The target is a family S51 peptidase from Corynebacterium epidermidicanis, possibly a single domain of the full protein. Its binding site is a largely hydrophobic surface of strands, flanked by helices and loops, and the binder is an 84-residue miniprotein.

Target sequence: MLGSVDTVYVAGGETFDLLQVMHTSGAFEMLKDKVAAGLTYIGTSAGSVVAGPTIEHIAPMDSPEKAPDLHDYTGLSLVDACIVPHASGTIPAYPISVIEEIVAKFGERLPLQLLNDGQALLVEDGKATLI

Starting binder sequence: QKPSPKRKILIMSGPFTIKELLEFILAYNSDLSSDDSKFLIIFHRDKDGVLAFFRPTVAELRKAIDSDDGDFEEFIDSLPAFLN

A model of the two together, with the target as the first chain:
């Protein structure tokens, strides 16, 4: 299926449900293997969050209760940052108070990377650049 | 000494239009012809236990831009899906 594909774009609505479905569909292991073999990964919103080391930090923004069978929050680990998307407070569902809660609960323990809409993190050869 | 050009990871915050998606594809995949289908979209809209997979051609992406509703979810709804 992916033999001629060189780029994947991952998008989705709810981060915890996305990670759970990635596991039950087999896409989690497939994506890890393919990116390690050279597949370019593009993530937005939930697809960005699952690319990090864990999705634990996003609980104030999203809904862990939508994935009751998910017990391991380990992400794809394609980037070393725990992504906080929509971090400017401009999306009505994600006011700045939600961003502040994430930073307060997780900022000392996890390598958070806040992204405003319009920002991206580009990782090439292990080096991350905010663009 | 040439690094592999296929080991890029782009992490973006917000939603974007089909035009923005195509521009990002072209920025990181310079040798696409209209018949190429080298781009996979994995999208999860609802809790149904299955991810939706789409392999648009460059021509299909460009056609969607020319129609220009600008809504990524409407573009996805116009494509045939296949299951994993």
């Amino acid at each position: 299926m992916l033999g001629s594909v060189d780029t994947v774009y991952v998008a989705g609505g709810e981060t915890f449900d996305l990670l759970q479905v990635m596991h039950t569909s087999g896409a989690f292991e497939m994506l890890k293997d393919k990116v390690a073999a050279g597949l370019t990964y593009i993530g937005t919103s939930a697809g960005s969050v699952v690319a990090g080391p864990t999705i634990e930090h996003i609980a104030p923004m999203d809904s862990p209760e939508k994935a009751p069978d998910l017990h391991d929050y380990t992400g794809l680990s394609l980037v070393d940052a725990c992504i906080v998307p929509h971090a400017s407070g401009t999306i009505p569902a994600y006011p700045i108070s939600v961003i502040e809660e994430i930073v307060a609960k997780f900022g000392e323990r996890l390598p958070l990377q806040l992204l405003n809409d319009g920002q991206a993190l580009l990782v090439e050869d292990g080096k991350a650049t905010l663009i | 000494q040439k690094p592999s050009p296929k080991r890029k990871i782009l992490i973006m915050s917000g939603p974007f239009t089909i035009k923005e998606l195509l521009e990002f594809i072209l920025a990181y995949n310079s040798d696409l012809s209209s018949d190429d289908s080298k781009f996979l979209i994995i999208f999860h809209r609802d809790k149904d236990g299955v991810l939706a997979f789409f392999r648009p051609t460059v021509a299909e992406l460009r056609k969607a831009i020319d129609s220009d509703d600008g809504d990524f979810e409407e573009f996805i709804d116009s494509l045939p899906a296949f299951l994993n």

The binder's first strand initially lies between target segments Y41–S45 and Q119–V123, and its second runs along target T7–A11. All structures here are computed, and all effects on binding are estimates that no experiment has tested. Each variant is built on and compared with the reference, the best design up to that point.

The first variant combines K8T, I11M and S13Y. Binder K8 forms a salt bridge with target E124, I11 rests against target Y41, S48, V79 and I83, and S13 hydrogen-bonds to target D117. There is reason to expect that these changes make binding much weaker. No reliable pose emerges, although tyrosine may simply be too bulky for the serine's position.

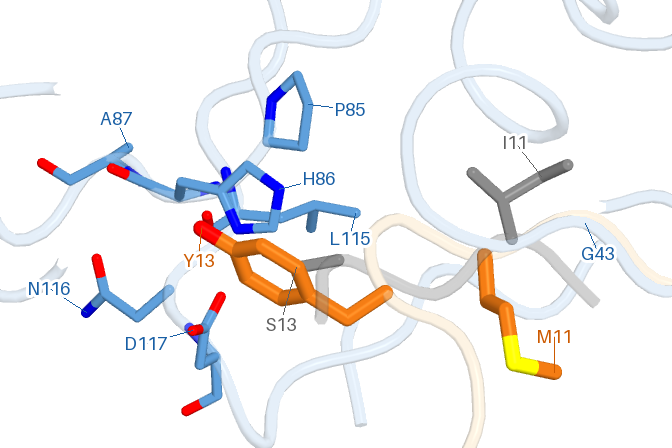
I11M and S13Y are overlaid on the reference pose near target P85, H86 and D117, with old side chains gray, new ones orange and target residues blue. Each close-up shows one of several predicted models, with close polar atoms joined by dashes; a bond that most other predictions lack is treated as absent in the text.

K6A, I11V, M12Q and F16L come next. Binder K6 grazes target T40, I11 occupies its hydrophobic pocket, M12 lies against target T44, and F16 against target Y9 and T44. This variant is predicted to bind about as well as the reference, which is retained. V11 trades target Y41 and V79 for L121, Q12 keeps the backbone bonds to target G43 and S45, and L16 still meets target Y9. Preserved strand pairing may explain the tolerance.

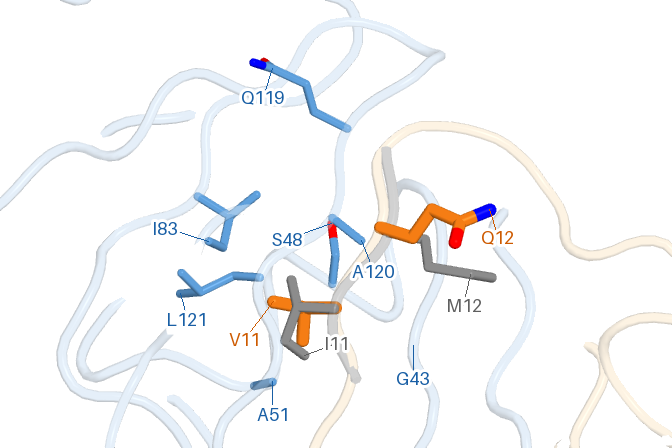
I11V and M12Q are shown with target G43, S48, I83 and A120.

P5T, I42K and L83N alter two binder positions without lasting target contact, along with I42, which sits against target V8, V10 and L31. Bearing these substitutions, the binder is expected to bind far less strongly. The model finds no dependable pose. Placing a charged lysine among nonpolar side chains is the likeliest cause.

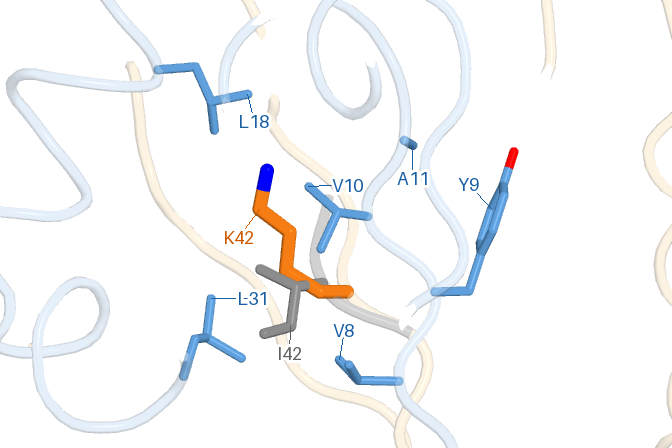
I42K is shown with target V8, V10, L18 and L31.

R7Y, G14R and H44S replace binder R7, which lies on target G38; G14, which skims target D117; and H44, which hydrogen-bonds to target D17 and touches L18 and V21. Where these changes are made, predicted affinity climbs, and all three enter the reference. R14 now lies against target D117 and bonds to its backbone, S44 pairs with the backbone of target G12, and Y7 makes little contact. Arginine beside an acidic residue is a plausible contributor, though its effect is not isolated.

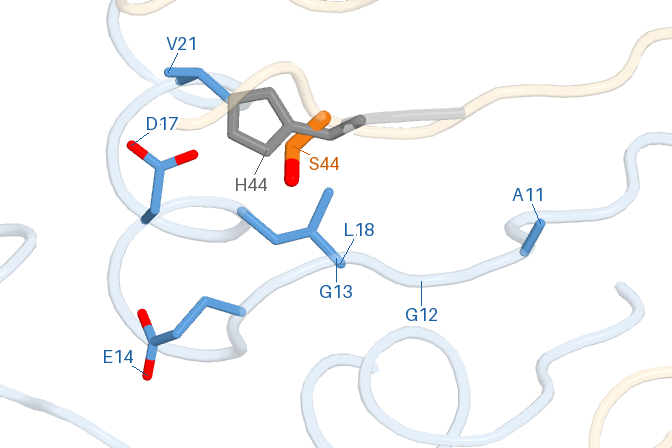
H44S is shown with target G12, D17, L18 and V21.

M12L, S13R, F43Y and L51V follow. Binder M12 pairs with target G43 and S45, S13 nestles among target P85, H86, L115 and D117, F43 brushes target A11, and L51 covers target V21 and M22. In comparison to the reference, this binder shows a predicted loss of affinity. R13 gains a salt bridge to target D117 but gives up the serine's hydrogen bonds, and L12 loses its bond to target S45. The charge pair apparently cannot replace that close fit.

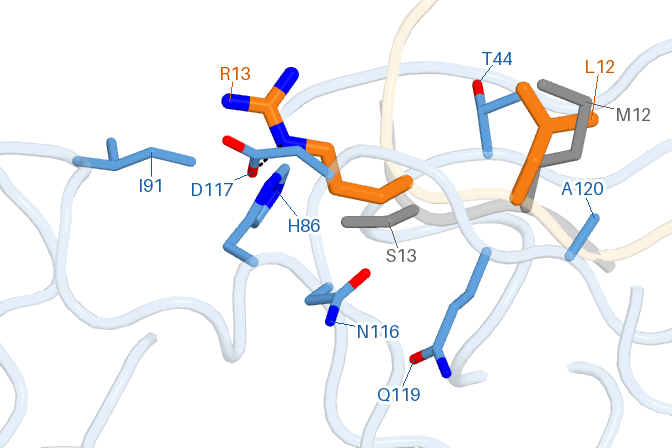
S13R and M12L are shown with target T44, H86, D117 and A120.

K8V, R14G and K38I remove the binder arginine at target D117 and two lysines whose backbones pair with the target, K8 with Y41 and K38 with D6 and T7. Predicted affinity sinks far below the reference. The pose shifts, G14 and I38 scarcely reach the target, and bonds to target S45 and S48 disappear. V8 keeps its pairing and adds contact with target T40, so the other two changes are the stronger suspects.

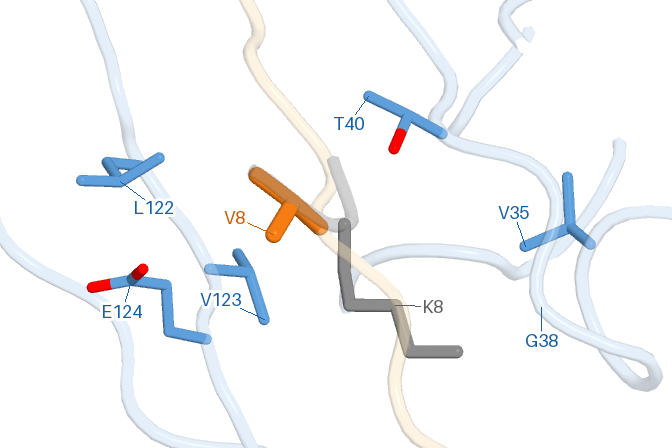
K8V is shown with target T40, V123 and E124.

R14H, K38F and I42S revisit the binder residues facing target D117, target D6 and T7, and the target V8, V10 and L31 patch, respectively. These changes are expected to make binding much weaker. H14 retains the arginine's contacts, but F38 loses its backbone pairing and S42 has no persistent contact. As with lysine, a polar residue at 42 seems a poor match for this nonpolar patch.

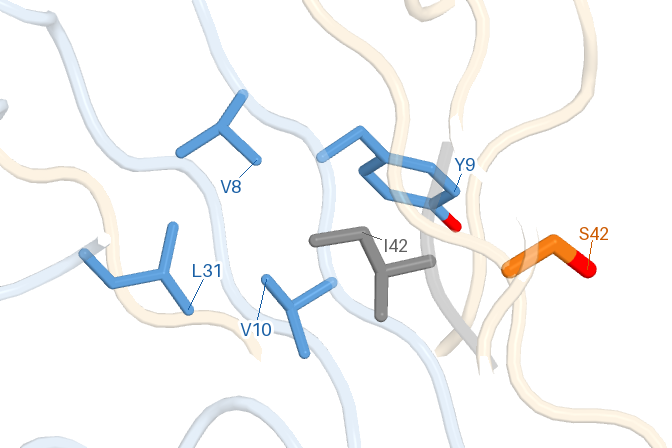
I42S is shown with target V8, Y9, V10 and L31.

In the variant with Y28V, L40I, D46G and F72Y, binder Y28 starts without a stable contact, L40 lies on target L2, V5 and V8, D46 forms a salt bridge with target K66, and F72 touches target Y9 and A11. It is modelled as a weaker binder than the reference. I40 keeps the leucine's partners, while G46 loses the salt bridge and Y72 leaves target A11. Those losses, or glycine's flexibility within a strand, could be responsible.

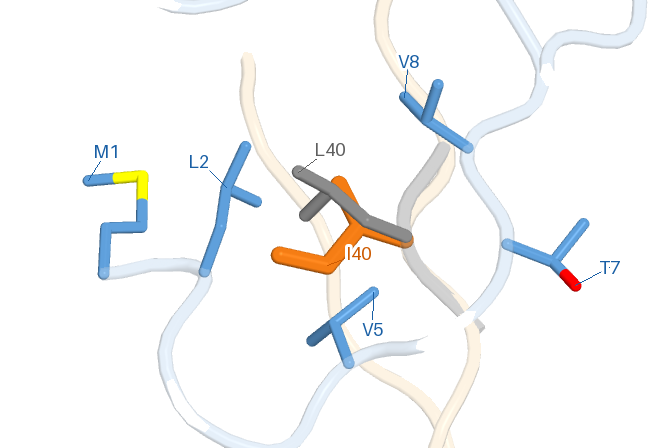
L40I is shown with target L2, V5 and V8.

K38Y, F39V and L40I change consecutive binder residues along target D6–Y9, where K38 and L40 pair through the backbone and F39 covers target T7 and Y9. Bearing these substitutions, the binder is predicted to bind less strongly. I40 again preserves its contacts, but Y38 and V39 only graze the target, suggesting that the start of the second strand loosens.

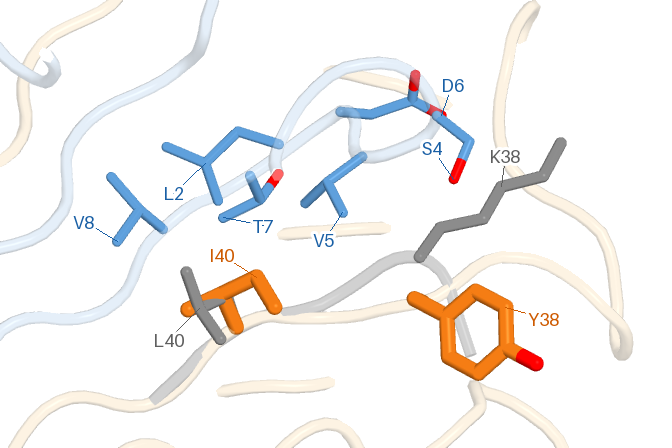
L40I and K38Y are shown with target L2, V5, D6 and T7.

I11W, K38T, F39M and L40Y alter the same stretch together with binder I11, which fills the target Y41, V79 and I83 pocket and pairs with target L121. Here predicted affinity falls steeply. M39 and Y40 retain their predecessors' contacts, but T38 loses its pairing. W11 abandons both those pocket residues and target L121, lying against target T44 and S48, probably because its ring is too large.

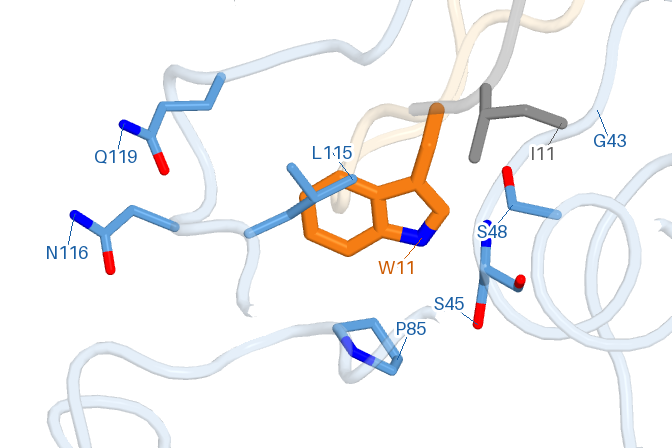
I11W is shown with target G43, S45, S48 and P85.

Y7F, M12L, R14L and S37D affect binder Y7 and S37, both marginal to the interface, as well as M12 against target T44 and R14 against target D117. Relative to the reference, the binder shows a large predicted loss of affinity. Without a credible pose, contacts offer no explanation, though leucine at 14 would forfeit any charge attraction to target D117.

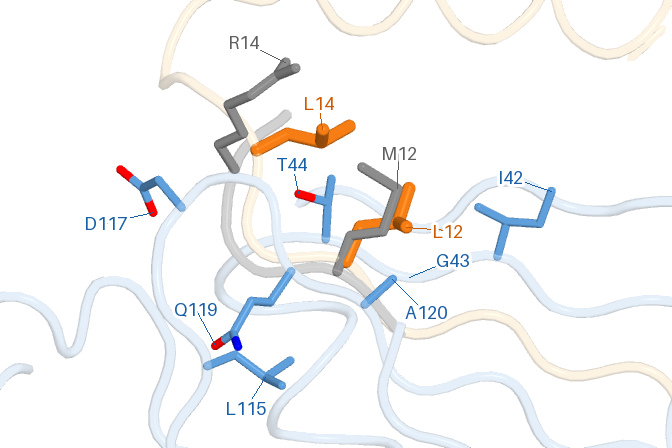
M12L and R14L are shown with target T44, D117 and A120.

Y7S, I11V and L21N replace binder Y7, which brushes target E124; I11, in its pocket; and L21, which lies on target Y9. This variant's affinity probably drops below the reference. S7 bonds to the backbone of target V35 and L39 and N21 to target Y9, while V11 again loses target Y41 and V79. Since valine was tolerated earlier, the loss of nonpolar cover on target Y9 may matter more.

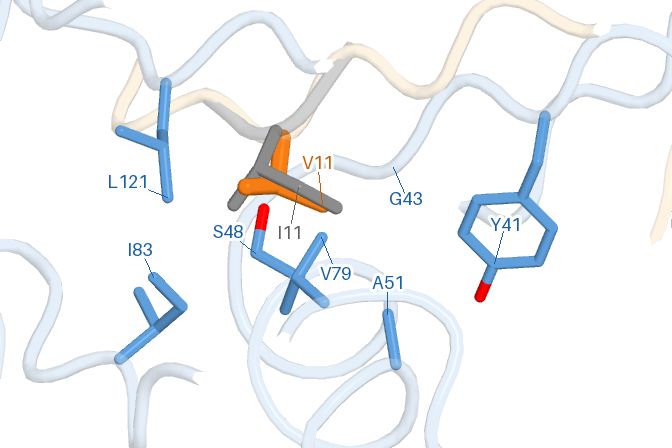
I11V is shown with target Y41, S48, V79 and I83.

I11L, L40M and R55E change the same pocket residue, binder L40 on target L2, V5 and V8, and binder R55, which contacts target S4 and V5. There is reason to expect weaker binding. L11 keeps the isoleucine's partners and adds target A51, whereas M40 leaves target L2 and V5 and E55 touches only target M1. Binder D31 also approaches the like-charged target D6. The cost therefore seems to lie near the target's N-terminus.

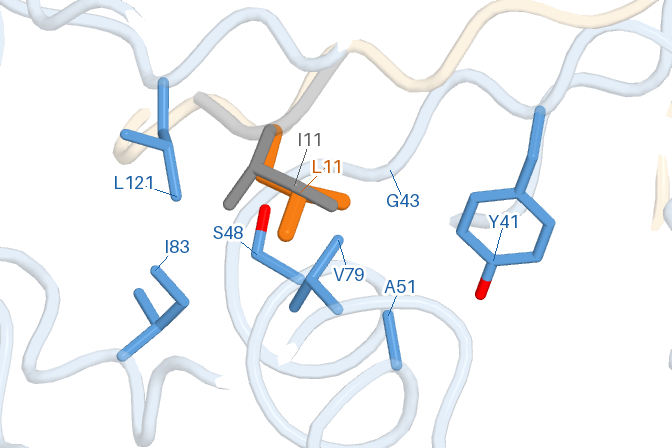
I11L is shown with target Y41, A51, V79 and I83.

Y7G, K8V, I9R and L51F are made together. Binder Y7 is peripheral, K8 pairs with target Y41, I9 lies among target V35, Y41, L78 and V79, and L51 covers target V21 and M22. The variant is predicted to be a stronger binder and becomes the reference. V8 contacts target T40 and E124, and F51 meets target L18 and V21. R9 rests on target V35, L78 and V123 and bonds to the L78 backbone, a role suited to a long side chain with a polar tip. The second strand also shifts, bringing binder F43 against target V10, L18 and M22. No single change can be credited.

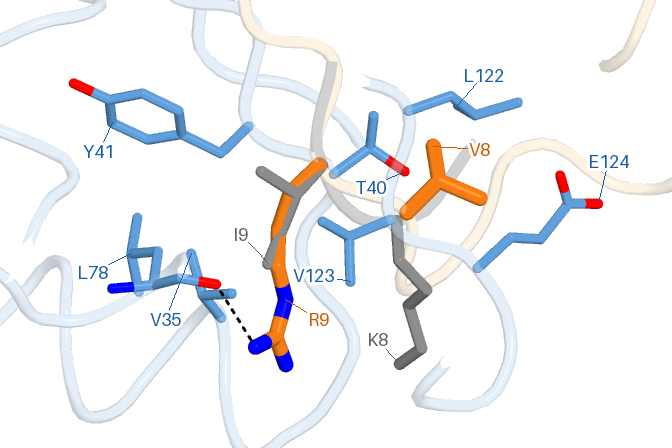
I9R and K8V are shown with target V35, T40, L78 and E124.

G7R, F43H, R45N and F51L replace two lightly engaged binder residues, G7 and R45, and the two phenylalanines that share target L18. Bearing these substitutions, the binder is expected to bind much less strongly. R7 gains a backbone bond to target D125, but H43 loses its strand pairing and touches only target A11, and L51 withdraws from target L18. Uncovering this hydrophobic patch is a likely cause.

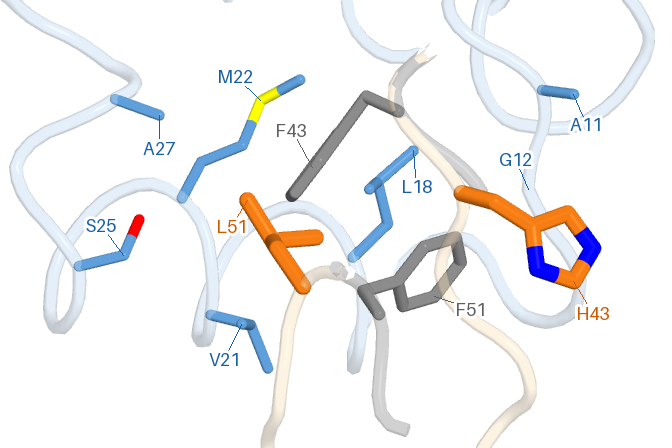
F51L and F43H are shown with target A11, L18, V21 and M22.

I11L, M12T and Y28H act on binder I11 in its pocket, M12 against target T44, and Y28, which has no lasting contact. With these changes, predicted affinity rises, and all are carried forward. L11 again reaches target A51, and H28 only brushes target V5. T12 preserves the backbone bonds while adding hydrogen bonds to target G43 and T44. Because L11 also appeared in a weaker variant, this small hydroxyl-bearing residue is the more persuasive explanation.

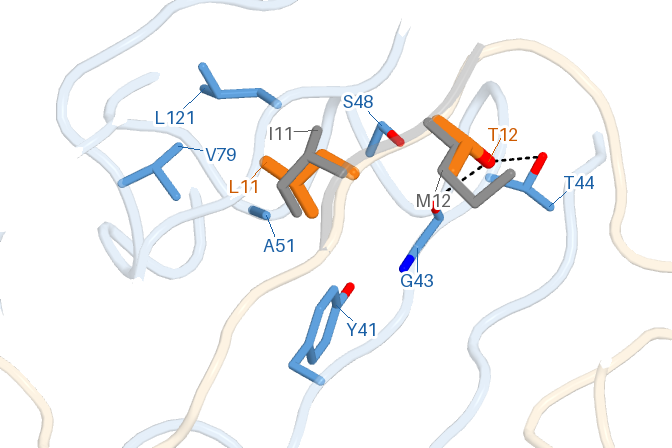
I11L and M12T are shown with target G43, T44, A51 and V79.

G7R, F39L and F43H involve binder residues that pair with the target backbone: G7 with V35, F39 with T7, and F43, also seated in its hydrophobic patch, with Y9 and A11. Compared with the reference, this binder shows a computed loss of affinity. Those backbone bonds all disappear, and H43 again touches only target A11. Histidine appears too polar for the patch, although G7R accompanies it both times.

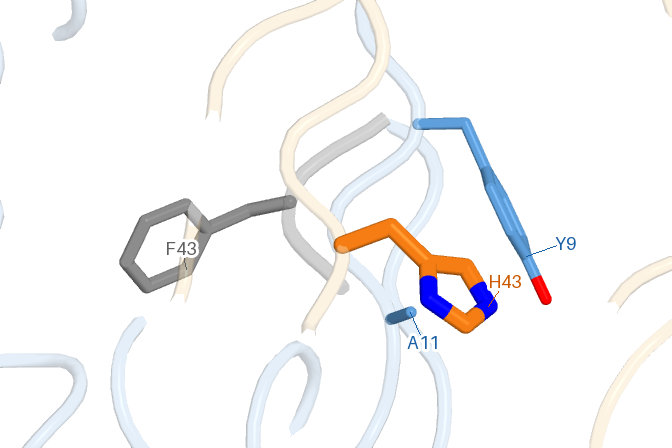
F43H is shown with target Y9 and A11, with the old binder overlaid on the new pose.

R9V, R14K, F39R and F43Y replace binder R9 at target V35 and L78, R14 at target D117, F39 at target T7, and F43 at target V10, L18 and M22. Predicted affinity sinks well below the reference. K14 and Y43 keep their predecessors' contacts, whereas V9 no longer reaches target V35 or L78 and R39 loses its pairing. These losses may explain the result, though a buried tyrosine hydroxyl could add to the cost.

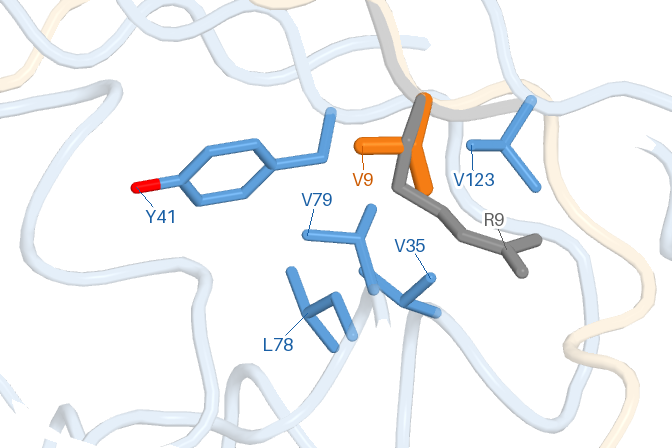
R9V is shown with target V35, Y41, L78 and V79.

L10V, R14V, L21I and R55E alter binder L10 on target L122, R14 on target D117, L21 on target Y9, and R55, now in a salt bridge with target D6. These changes are expected to make binding much weaker. V14 and I21 keep their contacts, but V10 falls short of target L122 and E55 loses the salt bridge. Removing positive charge beside two target aspartates plausibly compounds the lost packing.

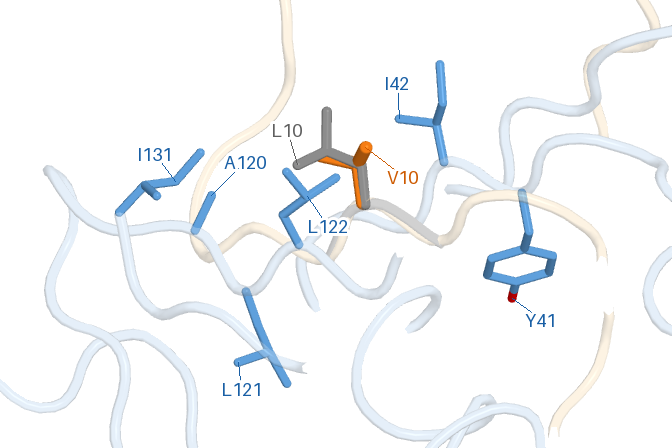
L10V is shown with target Y41, I42 and L122.

The best design overall is the reference that gained I11L, M12T and Y28H. It differs from the start by R7G, K8V, I9R, I11L, M12T, G14R, Y28H, H44S and L51F, and is predicted to bind far better, with a confidently modelled interface.

Final binder sequence: QKPSPKGVRLLTSRPFTIKELLEFILAHNSDLSSDDSKFLIIFSRDKDGVFAFFRPTVAELRKAIDSDDGDFEEFIDSLPAFLN

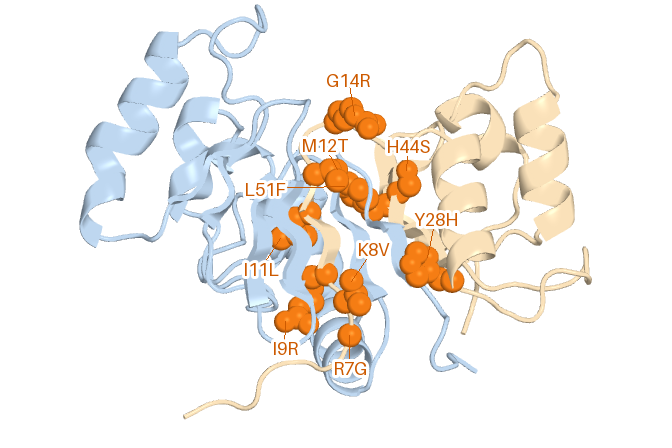
The final complex is shown with the target pale blue, the binder pale orange and side chains that differ from the start as orange spheres.

The predictions favor a binder that pairs one strand with target Y41–S45 and L121–V123 and another with target T7–A11. Because changes always came in groups, individual preferences remain inferences. Along the first strand, they favor arginine at binder position 9 to reach target L78, leucine at 10 for target L122, and a medium aliphatic residue at 11 for the target Y41, V79 and I83 pocket. Small hydroxyl-bearing residues suit positions 12 and 13, beside target T44 and H86. Arginine suits position 14 near target D117, where every replacement accompanied a large predicted loss, and position 55 near target D6.

Elsewhere the models favor nonpolar residues at binder positions 16 and 21 over target Y9, and phenylalanine at 39, 43 and 51, the latter two covering the patch around target L18. They disfavor bulky residues at 11 and 13, glutamate at 55, and polar side chains at whichever of 42 or 43 faces target V10.